# A minibinder against a Bacillus cereus group DUF3846 protein

A phenylalanine on one of the target's strands lies in the middle of this site, with aromatic and alanine side chains from the binder's sheet gathered around it. The target is a DUF3846 domain-containing protein from the Bacillus cereus group, and the binder is a 67-residue minibinder. All structures and binding effects here come from computation, not measurement.

Target sequence: MNLQGVMTMSNQIQVITVATGEMPVLRPNWEYSHENMNKAVGGWLEAVRVSETVVLWINEEGQINDLPVNFFLLDSSENPINRIHGNVIFTGLDEAGSTVGLKPEDIELIERRFVNRAGFVHYK

Starting binder: MTEKQFEEFKKLVKKLPDPVVDVQKFPDENGEVWAAKITTKSGKKLYYAFPPNTDEVQEIVNALYIQ

Here is the predicted structure of the unmutated complex.
Amino acid sequence: MNLQGVMTMSNQIQVITVATGEMPVLRPNWEYSHENMNKAVGGWLEAVRVSETVVLWINEEGQINDLPVNFFLLDSSENPINRIHGNVIFTGLDEAGSTVGLKPEDIELIERRFVNRAGFVHYK
Amino acid sequence: MTEKQFEEFKKLVKKLPDPVVDVQKFPDENGEVWAAKITTKSGKKLYYAFPPNTDEVQEIVNALYIQ
């Protein structure tokens, strides 16, 4: 019996990654795991709710550890209210609170919320 | 950011090809400026963090040529 041919089923979901200083990247088949989420942000996760269906994941200690500023969170007047430090990832959120892939309407929302590369509108 | 750093920042943003019509400072609770919002004549909004991520002169120069 050759076990080398057994494929490990992966949980691939659609996400948007934003590395500091780089444009957002749509990743249709991103390998979802808690480990890969931690790797994406470079540490422990903190969630920022963007909408009912979209979560922005950031490094919980990004400011304390002096990770570079990636972009600002803006209020409805497009004024800075906070800074996002380090690499981040956007994922979807289902009604049970589980992480899922971004839907087309989620991607459109994220694109609309970036006023430019440096500022993301976040309604409270 | 220091007063000297902010004055250098203001000098560099005056070099923008799209003239600056507004500069807003955003101080924290201790009065330290952590961000600036620049509005240009064309209506573009530019955001800068303080302290800057990299050599502040090079980063600001790059922003002048990228948008």

Each trial makes one or more swaps in the reference, the best design so far, and is compared with it. Swaps carry forward only when their variant becomes the reference.

## The sheet over target Phe72 and Pro80

Trial 1 makes W34E on the binder's second strand, where Trp34 lies against target Phe72, Pro80, Ile81, Asn82 and Arg83. Predicted affinity is much lower, and the variant cannot be placed reliably on the target. A short, charged glutamate probably cannot replace the broad indole surface over this partly nonpolar patch.

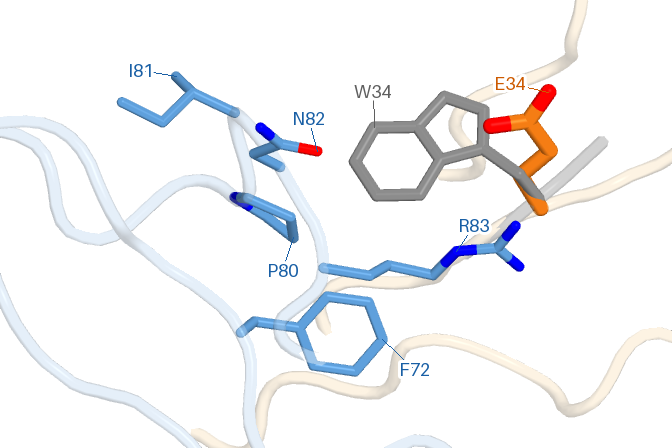
W34E laid onto the earlier pose, with the old side chain gray, the new one orange, and target Phe72, Pro80, Ile81, Asn82 and Arg83 blue. In every panel, a dashed line is a polar contact in that particular model; the discussion ignores those that don't recur across predictions.

Trial 2 makes A49L on the third strand, where binder Ala49 touches target Val69 and Phe72. The swap is computed to be unfavorable. No dependable pose emerges, but a likely explanation is that a space suited to a methyl group is too tight for leucine.

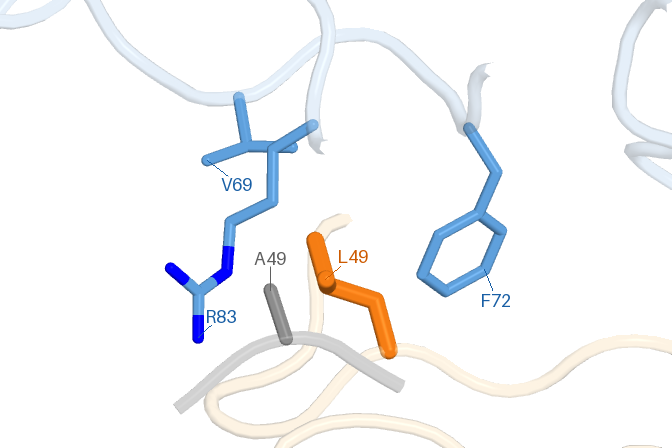
A49L with target Val69, Phe72 and Arg83.

Trial 3 combines F26Y/W34Y/A35G. Alongside Trp34, binder Phe26 rests on target Asn79 and Pro80, and binder Ala35 on target Phe72 and Pro80. The predicted effect is strongly negative, and the binding geometry becomes uncertain. A smaller ring at 34 and a missing methyl at 35 may thin the packing, while glycine may also loosen the strand.

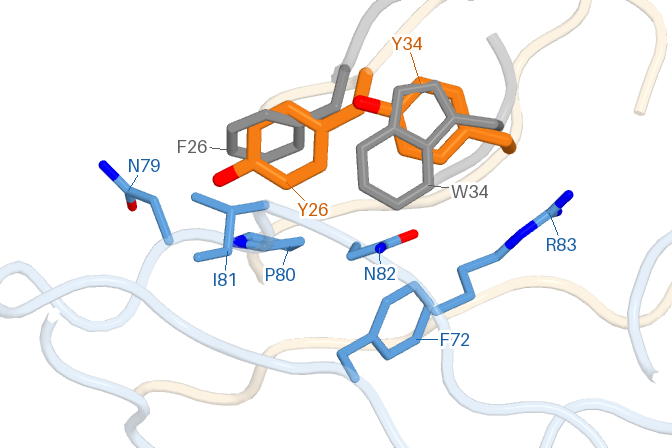
W34Y and F26Y laid onto the earlier pose, with target Phe72 and Asn79 through Arg83.

Trial 4 makes K14E/W34L/A35V, changing the same pair over target Phe72 and Pro80 along with binder Lys14, a helix residue with no lasting target contact. The variant underperforms by a wide margin in silico and has no trustworthy pose. Both strand positions stay hydrophobic, which suggests that shape matters as well, though the swaps are not separated.

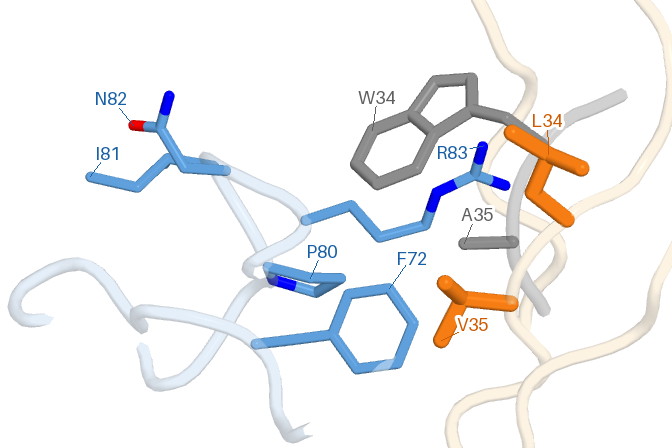
W34L and A35V with target Phe72 and Pro80 through Arg83.

Trial 5 makes F26A/Y48E/A49S. Binder Phe26 covers target Asn79 and Pro80, Tyr48 grazes target Phe72, and Ala49 meets target Val69 and Phe72. Predicted affinity is far lower, with no clear placement of the binder. Losing two rings and adding polarity could weaken the interface, the binder's own sheet, or both.

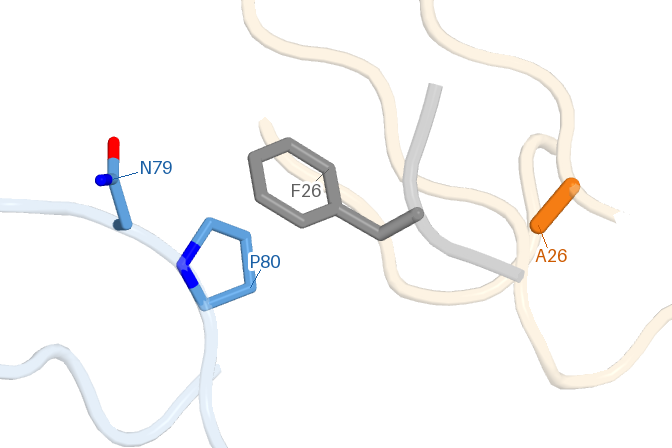
F26A laid onto the earlier pose, with target Asn79 and Pro80.

Trial 6, F26Y/N53A, alters the ring over target Asn79 and Pro80 together with binder Asn53, which touches target Pro68 and Val69 and hydrogen-bonds to the latter's backbone. The pair is computed to be unfavorable, and the pose is unresolved. The cost may lie in alanine's lack of a hydrogen-bonding side chain or in the added hydroxyl at 26.

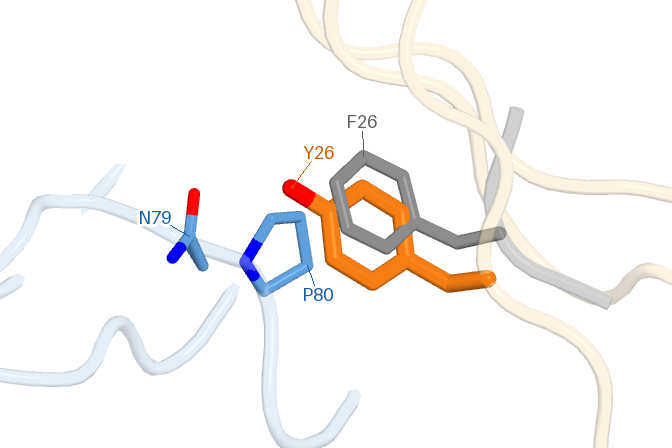
F26Y with target Asn79 and Pro80.

## The binder's C-terminal segment and the edges of the site

Trial 7 makes F6Y/V61Y/N62P. Binder Phe6 is in the helix, Val61 and Asn62 are in a loop near the C terminus, and none holds a steady contact with the target. The variant outperforms the starting design in silico and becomes the reference.

The pose shifts. Binder Pro62 settles against target Phe114, and Tyr61 brushes target Val115, Asn116 and Arg117. Binder Asn53 gains a hydrogen bond to target Asp66, and binder Gln58 gains one to the backbone of target Val69. Losses include the salt bridge from binder Lys45 to target Glu78 and the backbone hydrogen bond from binder Phe50 to target Arg83. Proline restricts the backbone and may help lay the tail along the target, but no swap is tested alone.

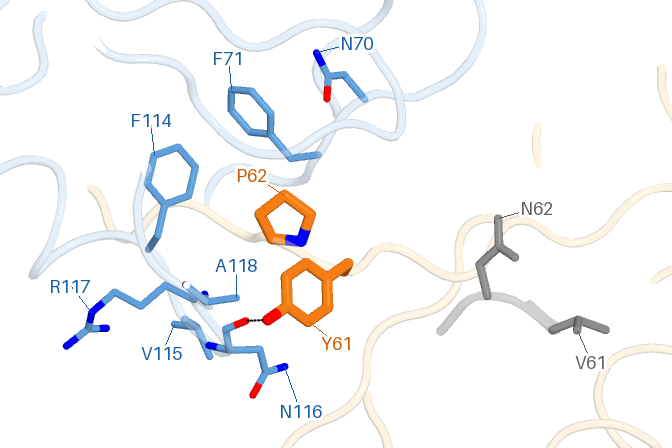
N62P and V61Y, with the old binder laid onto the new pose, near target Asn70, Phe71 and Phe114 through Ala118.

Trial 8 makes Y47D/L64R/I66T. Binder Tyr47 contacts target Phe72, Leu74 and Pro80 and hydrogen-bonds to the backbone of Glu78. Binder Leu64, on a fourth strand, sits among target Phe71, Leu73, Phe90, Arg113 and Phe114, pairing backbones with Phe72 and Leu74. Binder Ile66 touches target Val50 and Leu73 and also pairs with Leu74.

The predicted effect is large and negative, and no reliable complex remains. Charges at 47 and 64 would face largely hydrophobic surroundings, which probably cannot repay the cost of stripping away their water.

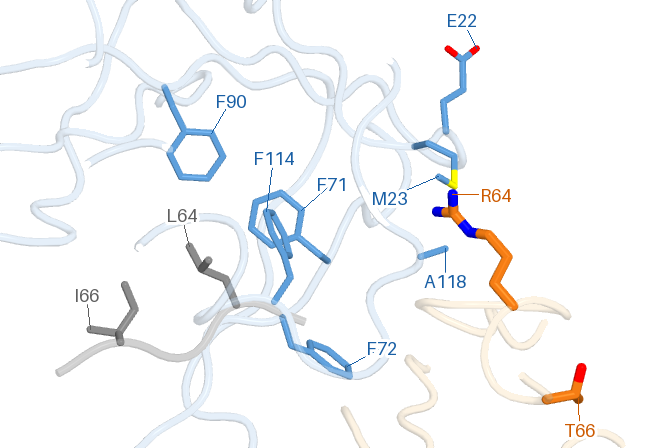
L64R and I66T laid onto the earlier pose, with target residues including Phe71, Phe72, Phe90 and Phe114.

Trial 9 makes K37R/Q58A/Q67E. Binder Lys37 hydrogen-bonds to target Asn79 and the backbones of Ser77 and Glu78. Binder Gln58 touches and hydrogen-bonds to target Val69, while Gln67 skims target Arg113. Predicted affinity is lower. Arg37 loses the bond to target Ser77, Ala58 leaves the interface, and Glu67 makes only glancing contacts. These losses may outweigh the restored salt bridge between binder Lys45 and target Glu78.

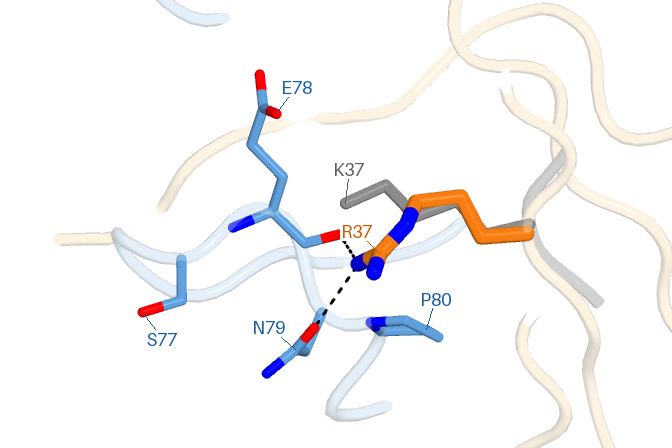
K37R with target Ser77, Glu78, Asn79 and Pro80.

Trial 10 makes P51L in the loop after the third strand, where binder Pro51 only just reaches target Val69. The swap is computed to be favorable and joins the reference. Leu51 now packs against that valine, while binder Gln58 stops doing so. The longer aliphatic side chain probably covers this nonpolar spot better.

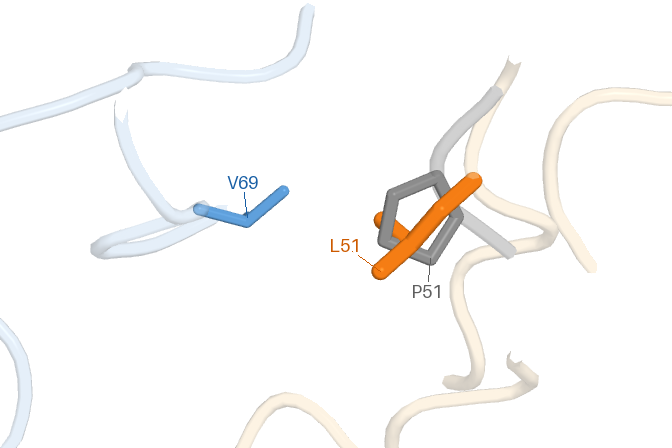
P51L with target Val69.

Trial 11 makes K37Y/Y47F/A49Q. Binder Lys37 and Tyr47 both hydrogen-bond to the target loop around Glu78, and Tyr47 and Ala49 both meet target Phe72. This variant underperforms heavily in silico, and its position on the target is uncertain. It lacks the amine and hydroxyl that likely hold the loop, and glutamine may crowd position 49.

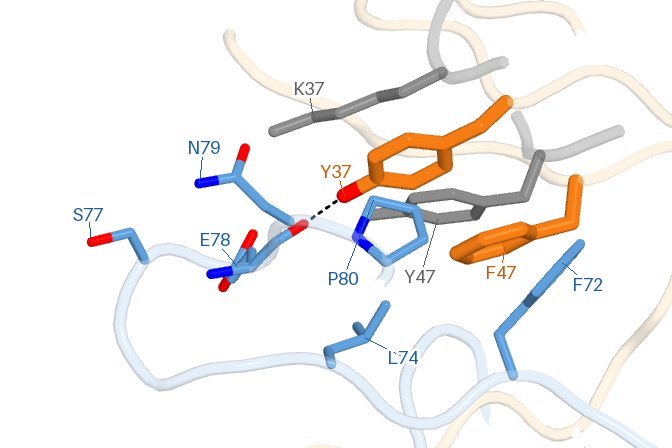
Y47F and K37Y with target Phe72, Leu74 and Ser77 through Pro80.

Trial 12 makes Q24H/I66D. Binder Gln24, on the first strand, lightly touches target Asn79, while Ile66 rests on target Leu73 and pairs backbones with Leu74. The predicted effect is negative. His24 keeps the light touch and binder Pro52 picks up target Arg83, but Asp66 has no lasting contact. Release of the tail's end by a charged side chain is the likelier cause.

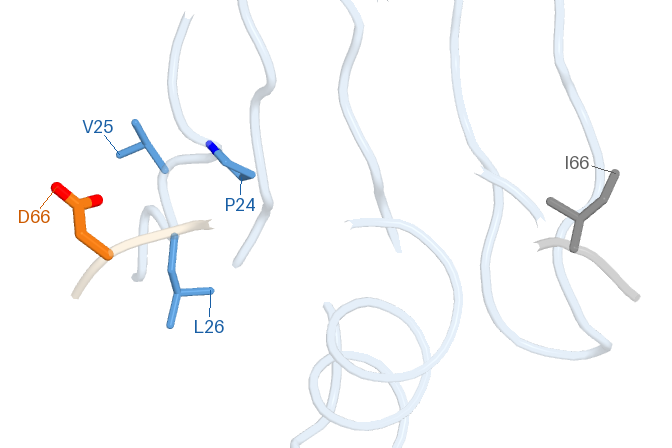
I66D, with the old binder laid onto the new pose, near target Pro24, Val25 and Leu26.

Trial 13 makes F26I/A49V/I60V. Binder Phe26 lies on target Asn79 and Pro80, Ala49 on target Phe72, and the loop residue Ile60 on target Val69, Phe71 and Phe72. Predicted affinity is much lower. Ile26 keeps only target Pro80, while Val60 retains the old partners. Val49 reaches target Val69 as binder Leu51 loses it, so extra bulk at 49 may displace a useful neighbor.

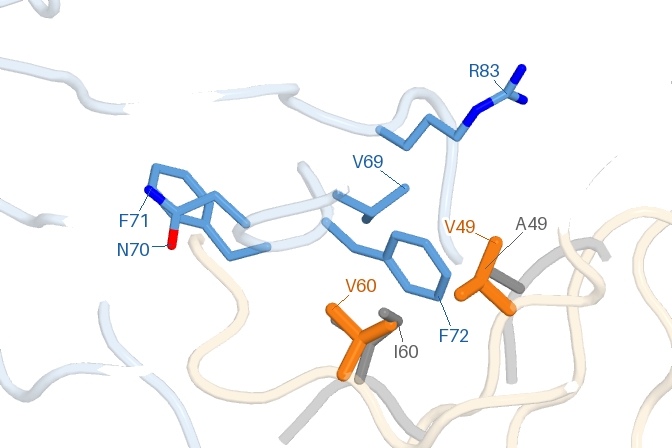
I60V and A49V with target Val69 through Phe72 and Arg83.

Trial 14 makes A35V/N53F/I66V. Binder Ala35 sits against target Phe72 and Pro80, Asn53 now just grazes target Asp66, and Ile66 holds target Leu73 and Leu74. The combination is computed to be highly unfavorable. Both valines keep the old contacts, Phe53 finds no steady partner, and binder Leu51 again loses target Val69. These modest changes do not fully explain so large a drop.

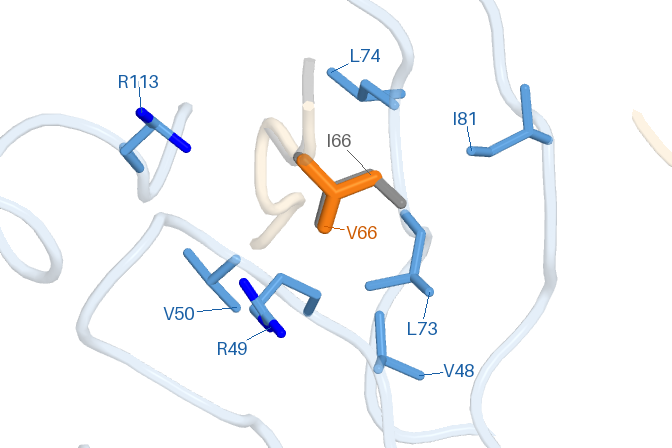
I66V with target residues including Val50, Leu73, Leu74 and Ile81.

## The fourth strand and surrounding positions

Trial 15 makes W34Q/Y61N/A63Y. Binder Trp34 covers target Phe72 and Pro80 through Arg83, and Tyr61 touches target Asn116. Binder Ala63 meets target Phe72 and Leu74 and pairs backbones with Val115. The variant underperforms in silico. Gln34 hydrogen-bonds to target Arg83, Asn61 bonds to target Arg117, and Tyr63 adds packing against target Val115. These gains probably fall short of replacing the indole's broad contact.

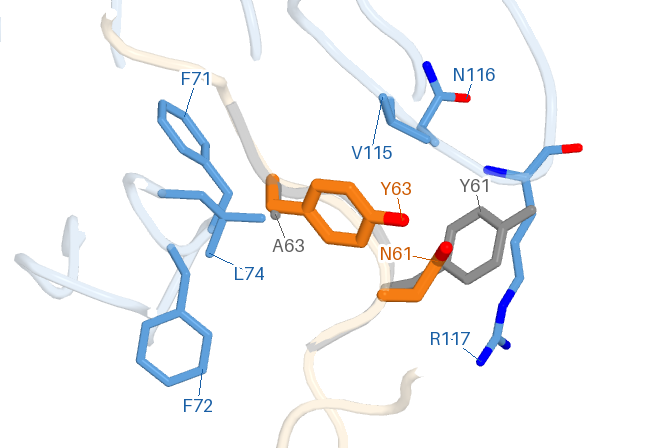
A63Y and Y61N with target Phe71, Phe72, Leu74 and Val115 through Arg117.

Trial 16 makes Y65W, where binder Tyr65 lies against target Arg113 and hydrogen-bonds to it through the backbone. Predicted affinity is essentially unchanged, so the reference keeps tyrosine. Trp65 only brushes target Leu74 and Arg113, and the contacts do not explain why this carries no evident cost.

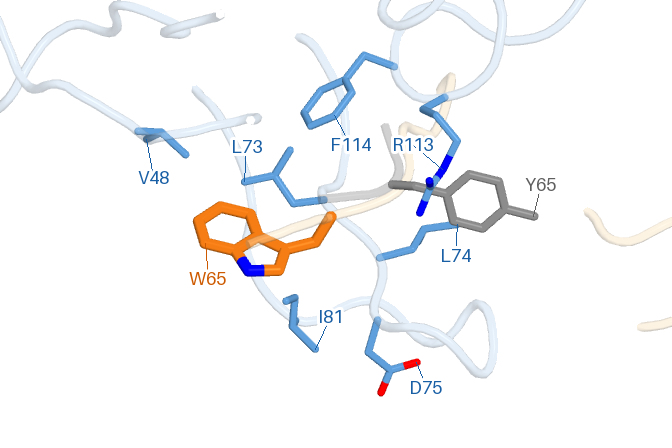
Y65W with target residues including Leu73, Leu74, Arg113 and Phe114.

Trial 17 makes K11E/V57D. Neither binder Lys11, in the helix, nor Val57, in the loop before the fourth strand, has a persistent target contact. The predicted effect is strongly positive, and both swaps enter the reference.

The new side chains also stay clear of the target, but other contacts rearrange. Binder Tyr61 takes over target Val69 and Phe72 from binder Ile60, which also leaves target Phe71. Binder Leu51 adds target Arg83. Asp57 may reshape its loop, or the added negative charge may suit a site bordered by arginines. Neither swap can be credited alone.

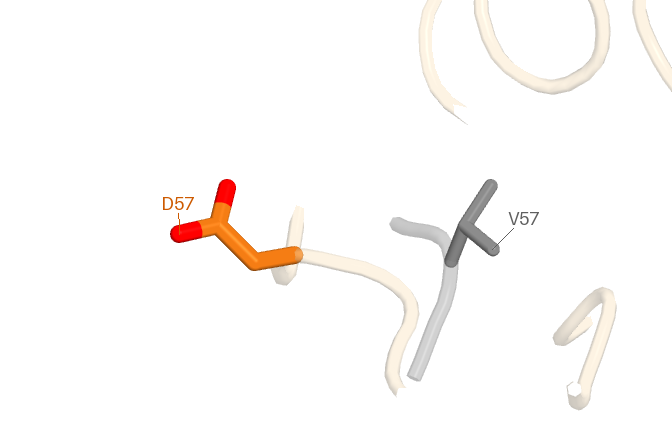
V57D, with the old binder laid onto the new pose and no target residue close enough to draw.

Trial 18 makes F26W/L64Y, enlarging binder Phe26 over target Asn79 and Pro80, and binder Leu64 in the pocket around target Phe71, Phe90 and Phe114. Predicted affinity is lower. Trp26 keeps the same partners and Tyr64 additionally reaches target Val50 and Ile110. However, hydrogen bonds from binder Lys37 to target Ser77 and from binder Tyr65 to target Arg113 are lost, and binder Ile66 moves from target Leu73 to Val48 and Val50. The larger rings may push their neighbors out of place.

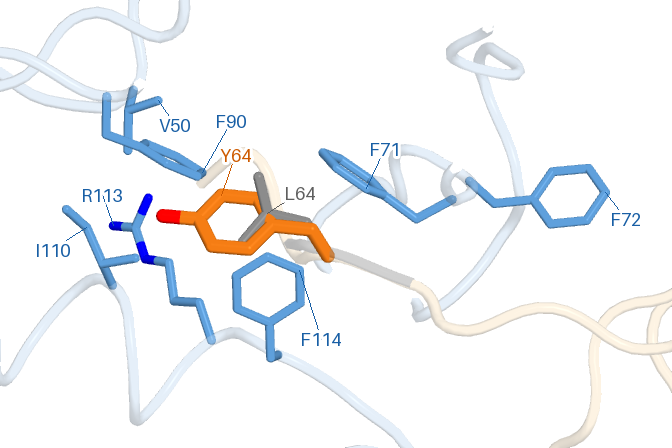
L64Y with target Val50, Phe71, Phe72, Phe90, Ile110, Arg113 and Phe114.

Trial 19 makes E8R/Q24E/Q58N. Binder Glu8 in the helix and Gln58 in the loop have no steady target partner here, and Gln24 skims target Asn79. The variant outperforms the reference in silico and replaces it. The swapped positions remain as peripheral as before, while binder Trp34 gains a backbone hydrogen bond to target Arg83. The benefit may be indirect, and the contacts do not reveal which swap supplies it.

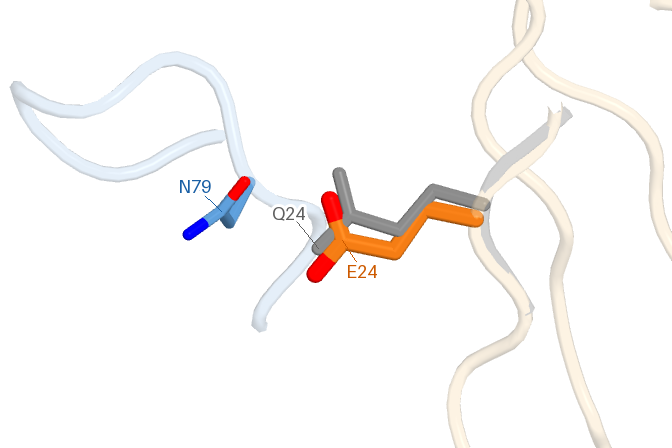
Q24E with target Asn79.

## The interface as a whole

The best design is that of trial 19. It carries F6Y/E8R/K11E/Q24E/P51L/V57D/Q58N/V61Y/N62P, and its predicted affinity is far higher than that of the start.

Final binder: MTEKQYERFKELVKKLPDPVVDVEKFPDENGEVWAAKITTKSGKKLYYAFLPNTDEDNEIYPALYIQ

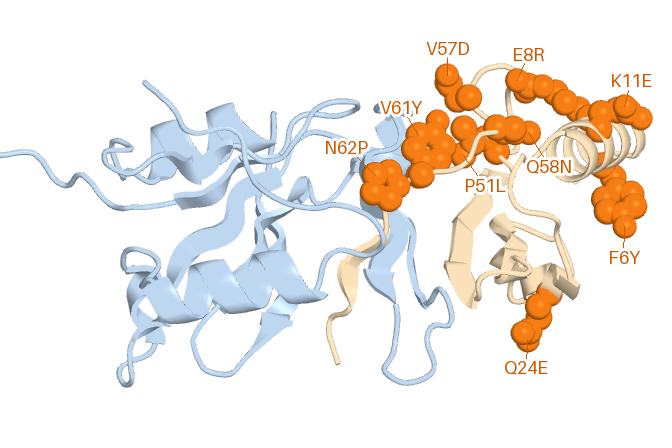
The final complex, with the target pale blue, the binder pale orange, and side chains that differ from the start as orange spheres.

The predictions favor a close-fitting cover for target Phe72 and Pro80, built from binder Trp34, Phe26 and Tyr47 with small alanines at 35 and 49. Single swaps support Trp34 and Ala49, while the evidence for the others comes from combinations. At the polar edge, binder Lys37 and Tyr47 hydrogen-bond to the target loop from Ser77 to Asn79, and binder Lys45 forms a salt bridge with target Glu78.

They also favor a binder tail, residues 62 to 66, that pairs its backbone with target Phe72 and Leu74 on one side and Arg113 and Val115 on the other. Binder Pro62 leads into it, Leu64 fills the aromatic pocket, and Ile66 covers target Leu73 and Ile81. Target Val69 suits a leucine at binder position 51, with Tyr61 alongside. Away from the contact surface, acidic residues at binder positions 11 and 57 are favored as a pair.

The predictions argue against charges at binder positions 34, 47, 64 and 66, smaller substitutes for Trp34, and extra bulk at 35, 49 or 64. Added contacts appear most useful when they leave the central aromatic packing and the surrounding hydrogen bonds in place.